User: The target is an acyltransferase from Alphaproteobacteria: MLATYGGAIRIEDHVSVNPYSVLYGHGGLDVGEGTRIAAHVVVVPANHGIEPDAPIRVQPMITRGIRIGADVWIGAGVRILDGAEIVPGCVLAAGAVVLPSLRTEPMGIYGGVPARRIGSRIKPEEAP

The starting design is a nanobody: EVQLQESGGGLVQAGGSLRLSCAASGSIDSKYAMGWYRQAPGKQREVVAVIWSRGETYYVDSVKGRFTISRDNAKNTVYLQMNSLKPEDTAVYYCNVIKMGPPLKVEWGKGTLVTVSS

Computed backbone of the complex, before any changes:
Amino acid sequence: MLATYGGAIRIEDHVSVNPYSVLYGHGGLDVGEGTRIAAHVVVVPANHGIEPDAPIRVQPMITRGIRIGADVWIGAGVRILDGAEIVPGCVLAAGAVVLPSLRTEPMGIYGGVPARRIGSRIKPEEAP
Amino acid sequence: EVQLQESGGGLVQAGGSLRLSCAASGSIDSKYAMGWYRQAPGKQREVVAVIWSRGETYYVDSVKGRFTISRDNAKNTVYLQMNSLKPEDTAVYYCNVIKMGPPLKVEWGKGTLVTVSS
């Protein structure tokens, strides 16, 4: 786990992080209680500037941060990019790429590249 | 085993306020989430606000800054303070409890109607 650029990593109780996962804290990273992070997950709370008038290596980092709520299941090989907010109870299906534009809802299931809603943990037959 | 009863709904003019309450009968572990969902005529039920046992909250964007969710664990009660109400807030409001253990279980209330007139 590596945090630079004024960021911090905060990990609540009962979080698991499986092998080969990389958690950066550049713009800040919060991981809520009980969240399960599978293998080969990459969480990057930073971007490089990509303005066309300068080489990327000299452009400043953009650091919005990433917030991951409680009771989230992050499948193997998931990539979570700067500015993403994953609200509590979500599932990120294996291999998903989570952009900051994704609007998550509690208990939602998201997958794909880029990730989009594919379901919910709340089953239709259990609703009124 | 848990029953939920909403109260506090009614008719209010735009710009007004209402406070919804939801009391649970039965035992609720303080580690469970409680929330408010709403369903407008002809629409799917949508999340409004959720509060987790340690106080973390979620609000749908359309209500941020106007609605406040809170809970009283001693009374097994969740509240929704609704300020600056708009006609598009008109819906049946449902309380729920989300039990996070295996398996995940959701218990729903019967709903309380909120009508916001222009």

How does it sit on the target?

Expert: It rests mostly on loops. In the binder's CDR2, V50, W52 and Y58 cover a nonpolar patch formed by target V87, P88 and P106, while R54 and E56 form salt bridges with target E33 and R67. In CDR3, I98, M100 and L104 gather around target M107, and V106 meets target I122. Framework V47 touches target E105 and P106, and D61 pairs with target R103.

Numbering is sequential along each chain, without an antibody scheme. All structures and binding changes here are computed, not measured.

User: What do R54V, Y58F and L104I do together?

Expert: Computed binding goes down, so the start remains the reference, the best design so far. Valine cannot keep the salt bridge to target E33, which may matter, but the variant has no reliable pose to check.

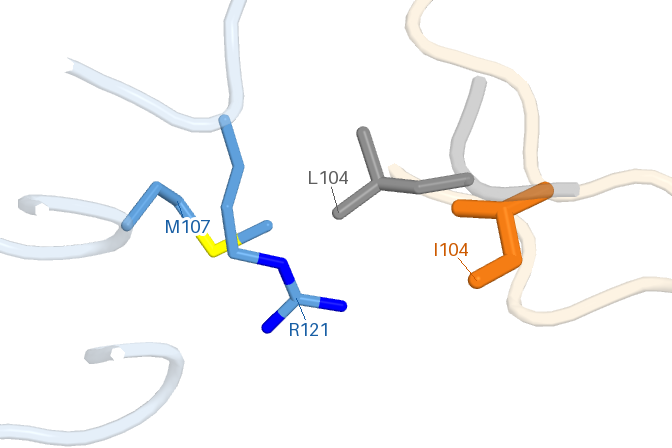
L104I near target M107 and R121, overlaid on the reference pose, with the old side chain gray, the new one orange and target residues blue. Each close-up shows one of several predicted models, with close polar atoms joined by dashes; the text follows the consensus of the predictions, so the two can differ.

User: What about V50I with I98P?

Expert: The pair is computed to be strongly unfavorable, and no dependable placement emerges. The original residues touch target P106 and M107, respectively. Proline may distort CDR3, though the bulkier I50 could also contribute.

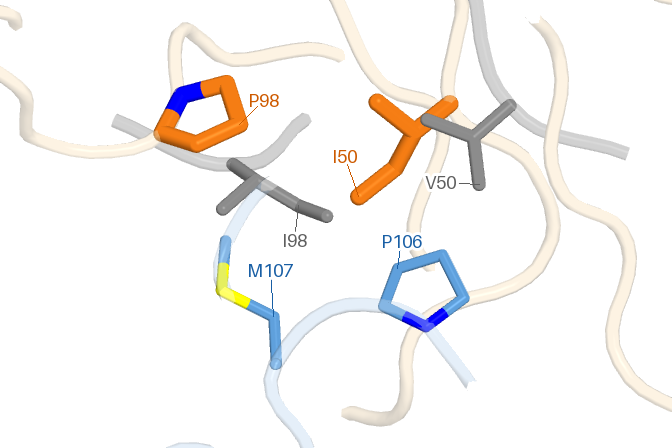
I98P and V50I beside target P106 and M107.

User: And R54K alone?

Expert: Computed binding is essentially unchanged, and the reference stays. Lysine keeps the salt bridge to target E33, suggesting that either positive side chain serves. Elsewhere, binder Y94 gains contact with target A127, while binder E56 loses its bridge to R67.

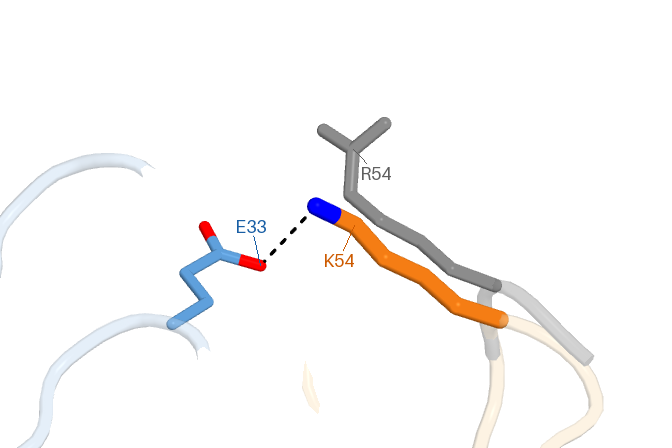
R54K beside target E33.

User: How do M34L in CDR1, W52S and P103D in CDR3 fare?

Expert: Computed binding drops sharply, leaving the pose uncertain. Of the original residues, only W52 steadily touches the target, at P88 and P106. Losing its ring against those prolines is a plausible cause.

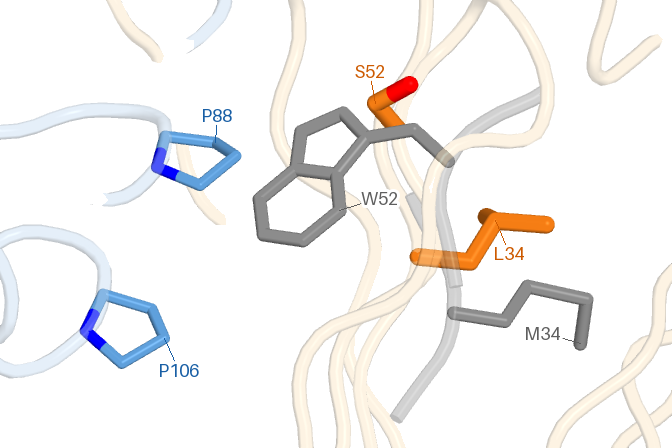
W52S and M34L with target P88 and P106.

User: Suppose Y58F comes with L104Y?

Expert: That is computed to be very unfavorable, with no trustworthy pose. L104 lies against target M107 and R121, where tyrosine may fit poorly, but the two mutations cannot be separated here.

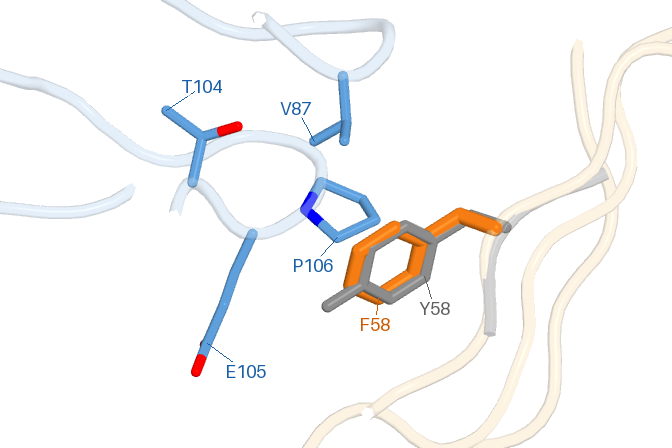
Y58F with target V87, T104, E105 and P106.

User: What happens with E56W, T57I and Y58F, all in CDR2?

Expert: Computed binding goes up, and this variant becomes the reference. Where E56 bridges to target R67 and touches P88, tryptophan spreads across R67, I68, G69 and E85 through P88. Burying that broad surface plausibly outweighs an exposed salt bridge.

F58 keeps target V87 and P106 and adds E105, I57 makes no lasting contact, and binder K31 gains a bridge to target E33. W56 is the likeliest contributor, though its effect is not isolated.

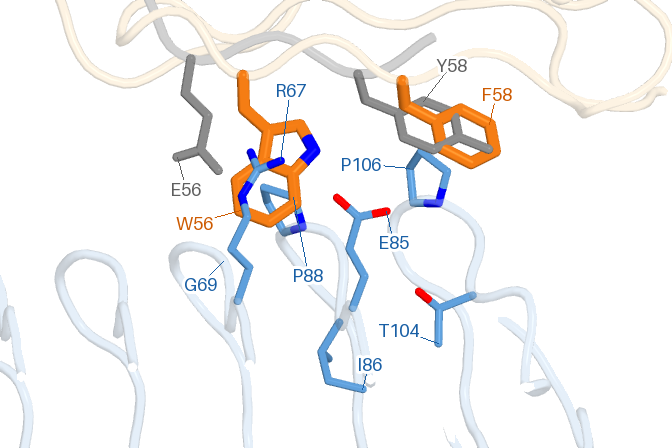
E56W and Y58F among target R67, G69, E85, P88 and P106.

User: From there, what about W56E, F58Y and P103D?

Expert: Computed binding falls steeply, and the placement becomes unreliable. Reverting position 56 removes the broad tryptophan surface. P103 has no steady target contact, but replacing it might change the shape of CDR3.

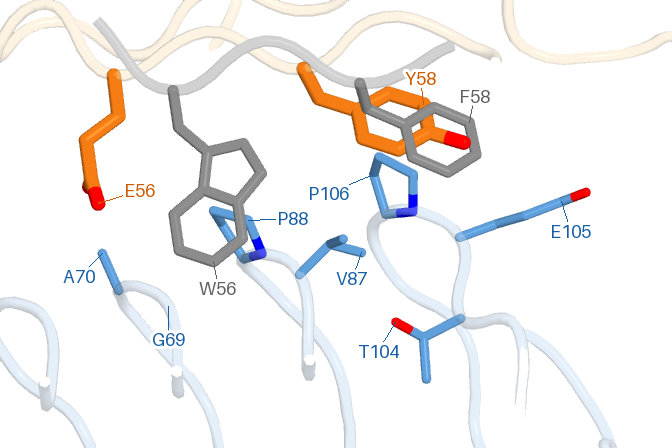
W56E and F58Y with target G69, V87, P88 and P106.

User: And L104N by itself?

Expert: This single mutation is computed to be highly unfavorable, with no convincing pose. Leucine rests against target M107 and R121. Asparagine is similar in size but polar, so the site seems to need nonpolar packing.

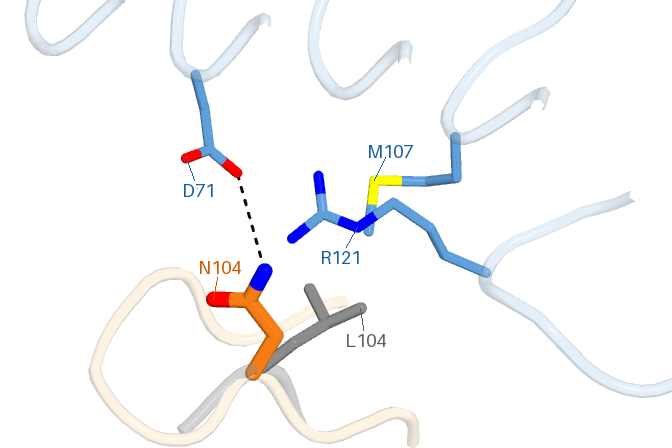
L104N near target D71, M107 and R121.

User: What comes of A33Y in CDR1 with W52T and W56D?

Expert: Computed binding goes far down, and the pose is unresolved. Both tryptophans around target P88 give way to small polar residues, probably stripping away much of the packing. A33 has no regular target contact, so its part is unclear.

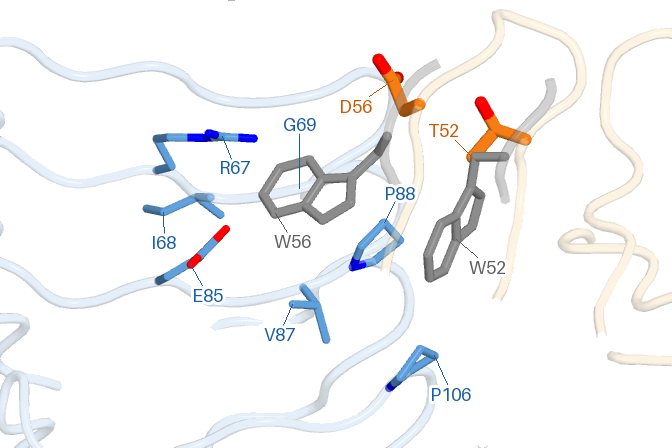
W56D and W52T with target R67, E85, P88 and P106.

User: How about Y32H in CDR1 with R54K?

Expert: The pair is computed to be favorable and is carried into the new reference. Position 54 still bridges to target E33, and position 32 has no steady contact before or after. Binder W52 adds target V87, and framework W108 picks up target P128. Since R54K alone is neutral in the starting design, Y32H may act indirectly, but the contacts do not show how.

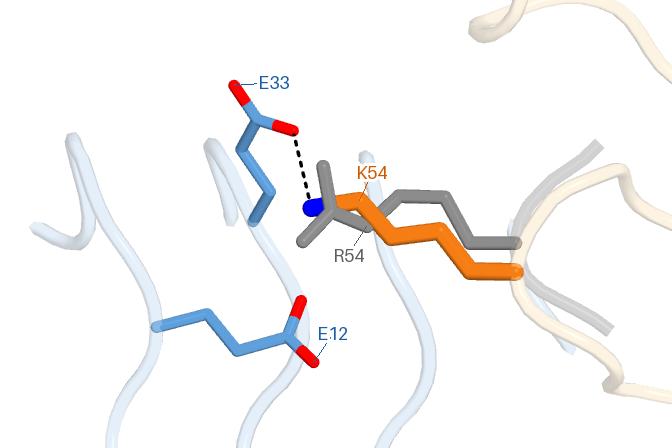
R54K with target E12 and E33.

User: What do W52L and F58W do?

Expert: They send computed binding sharply down. W58 keeps the same partners, but L52 loses target V87 and P106, retaining only P88. Binder W56 also loses target R67, I68 and G69. Leucine may cover the patch too thinly, or the larger W58 may displace CDR2.

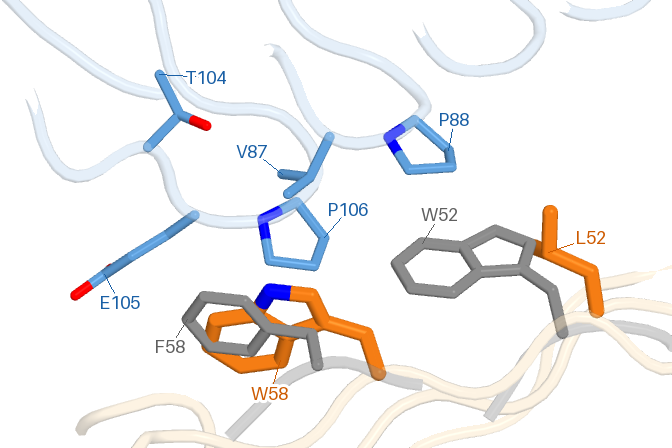
F58W and W52L against target V87, P88, E105 and P106.

User: And W52F alone?

Expert: Computed binding rises, making this the reference. Phenylalanine keeps target V87, P88 and P106, although binder K31 loses its bridge to E33 and binder I98 leaves M107. The smaller ring may fit more comfortably, but the contacts alone do not explain the gain.

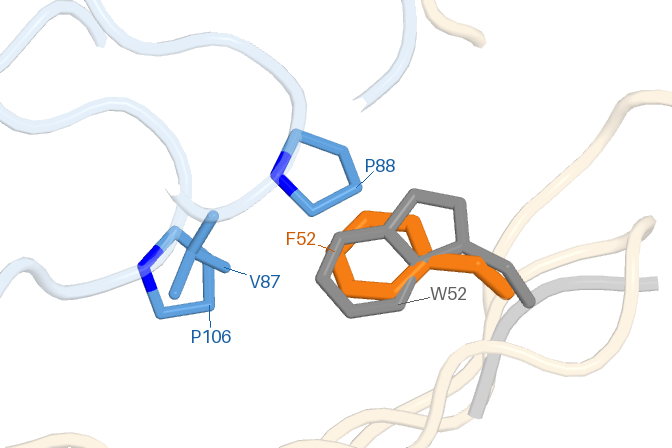
W52F against target V87, P88 and P106.

User: What about F52G, F58Y and L104F?

Expert: Together they are computed to be strongly unfavorable. G52 loses hold of the proline patch, and W56 loses target R67, G69 and E85. Y58 gives up target E105. Binder F104 and Y37 reach target I122 and binder I98 regains M107, apparently too little to offset the missing ring.

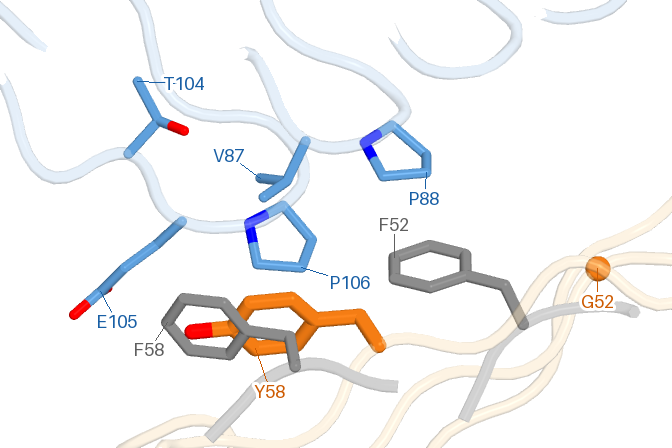
F58Y and F52G with target V87, P88, E105 and P106.

User: How does a variant with F52I, L104P and V106A fare?

Expert: Computed binding goes down heavily, without a credible pose. Position 52 loses its ring, proline may bend CDR3 beside target M107 and R121, and alanine offers target I122 less surface. Any of these could contribute.

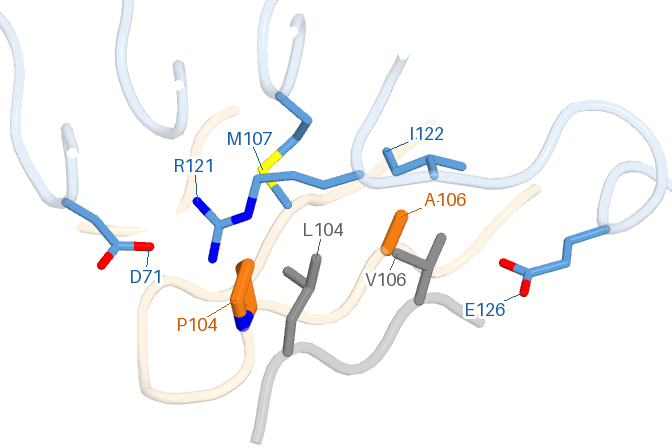
L104P and V106A near target M107, R121 and I122.

User: And V50D, F52A and F58L?

Expert: This set is computed to be very unfavorable, and its placement is uncertain. All three original residues touch target P106. Removing two rings and putting a charge against that nonpolar surface probably undermines the patch.

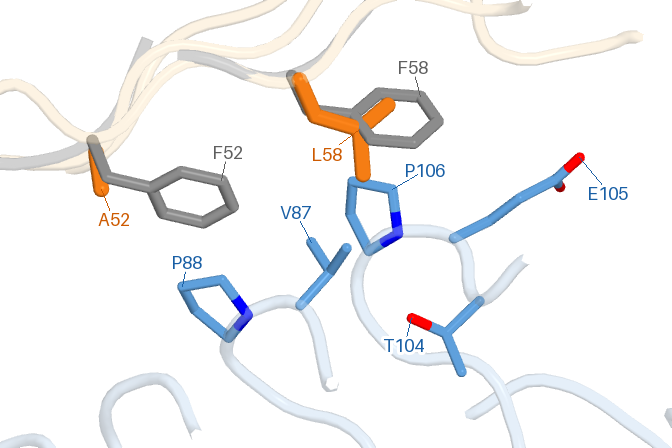
F58L and F52A overlaid on the reference pose, with target V87, P88 and P106.

User: What do F58Y, L104I and V106I give?

Expert: Computed binding goes down, although each position keeps its target partners. The contacts do not explain this. The added hydroxyl or the altered aliphatic shapes may fit less well.

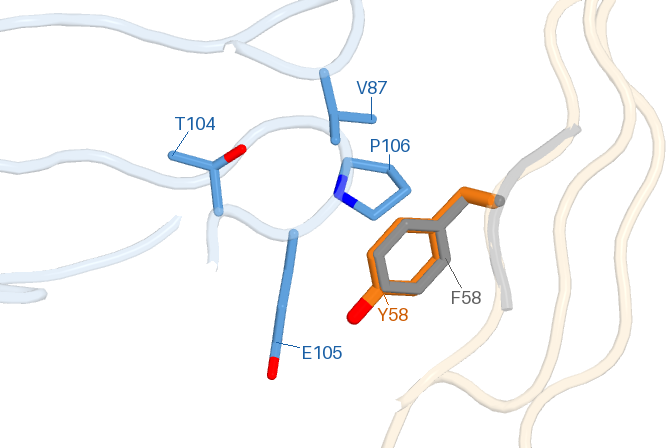
F58Y beside target V87, T104, E105 and P106.

User: Which design comes out best overall?

Expert: The one carrying Y32H, W52F, R54K, E56W, T57I and Y58F, with computed binding far above the start: EVQLQESGGGLVQAGGSLRLSCAASGSIDSKHAMGWYRQAPGKQREVVAVIFSKGWIFYVDSVKGRFTISRDNAKNTVYLQMNSLKPEDTAVYYCNVIKMGPPLKVEWGKGTLVTVSS

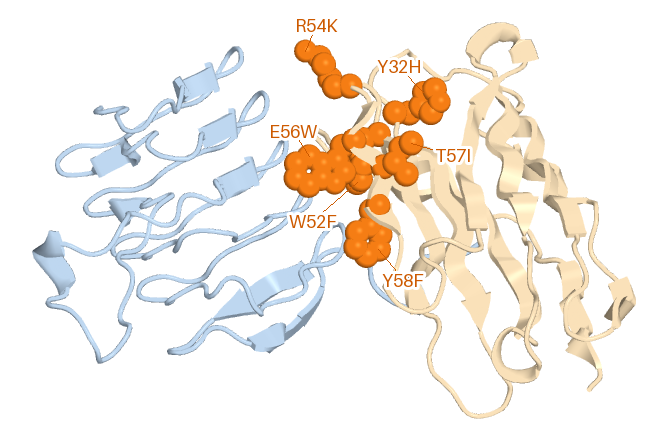
The final complex, with the target pale blue, the binder pale orange and side chains that differ from the start as orange spheres.

User: So what does this target want from a binder?

Expert: The predictions favor an aromatic CDR2 over target V87, P88 and P106: phenylalanine at 52, a broad tryptophan at 56, and F58, though the last two are only tested alongside other mutations. Binder V47 and V50 complete that patch. In CDR3, they favor nonpolar M100, L104 and V106 against target M107, R121 and I122. Lysine or arginine at 54 suits target E33, while binder D61 pairs with target R103.

They disfavor a polar asparagine at 104, along with combinations that remove the ring at 52, replace W56 with an acid, or introduce proline at 98 or 104.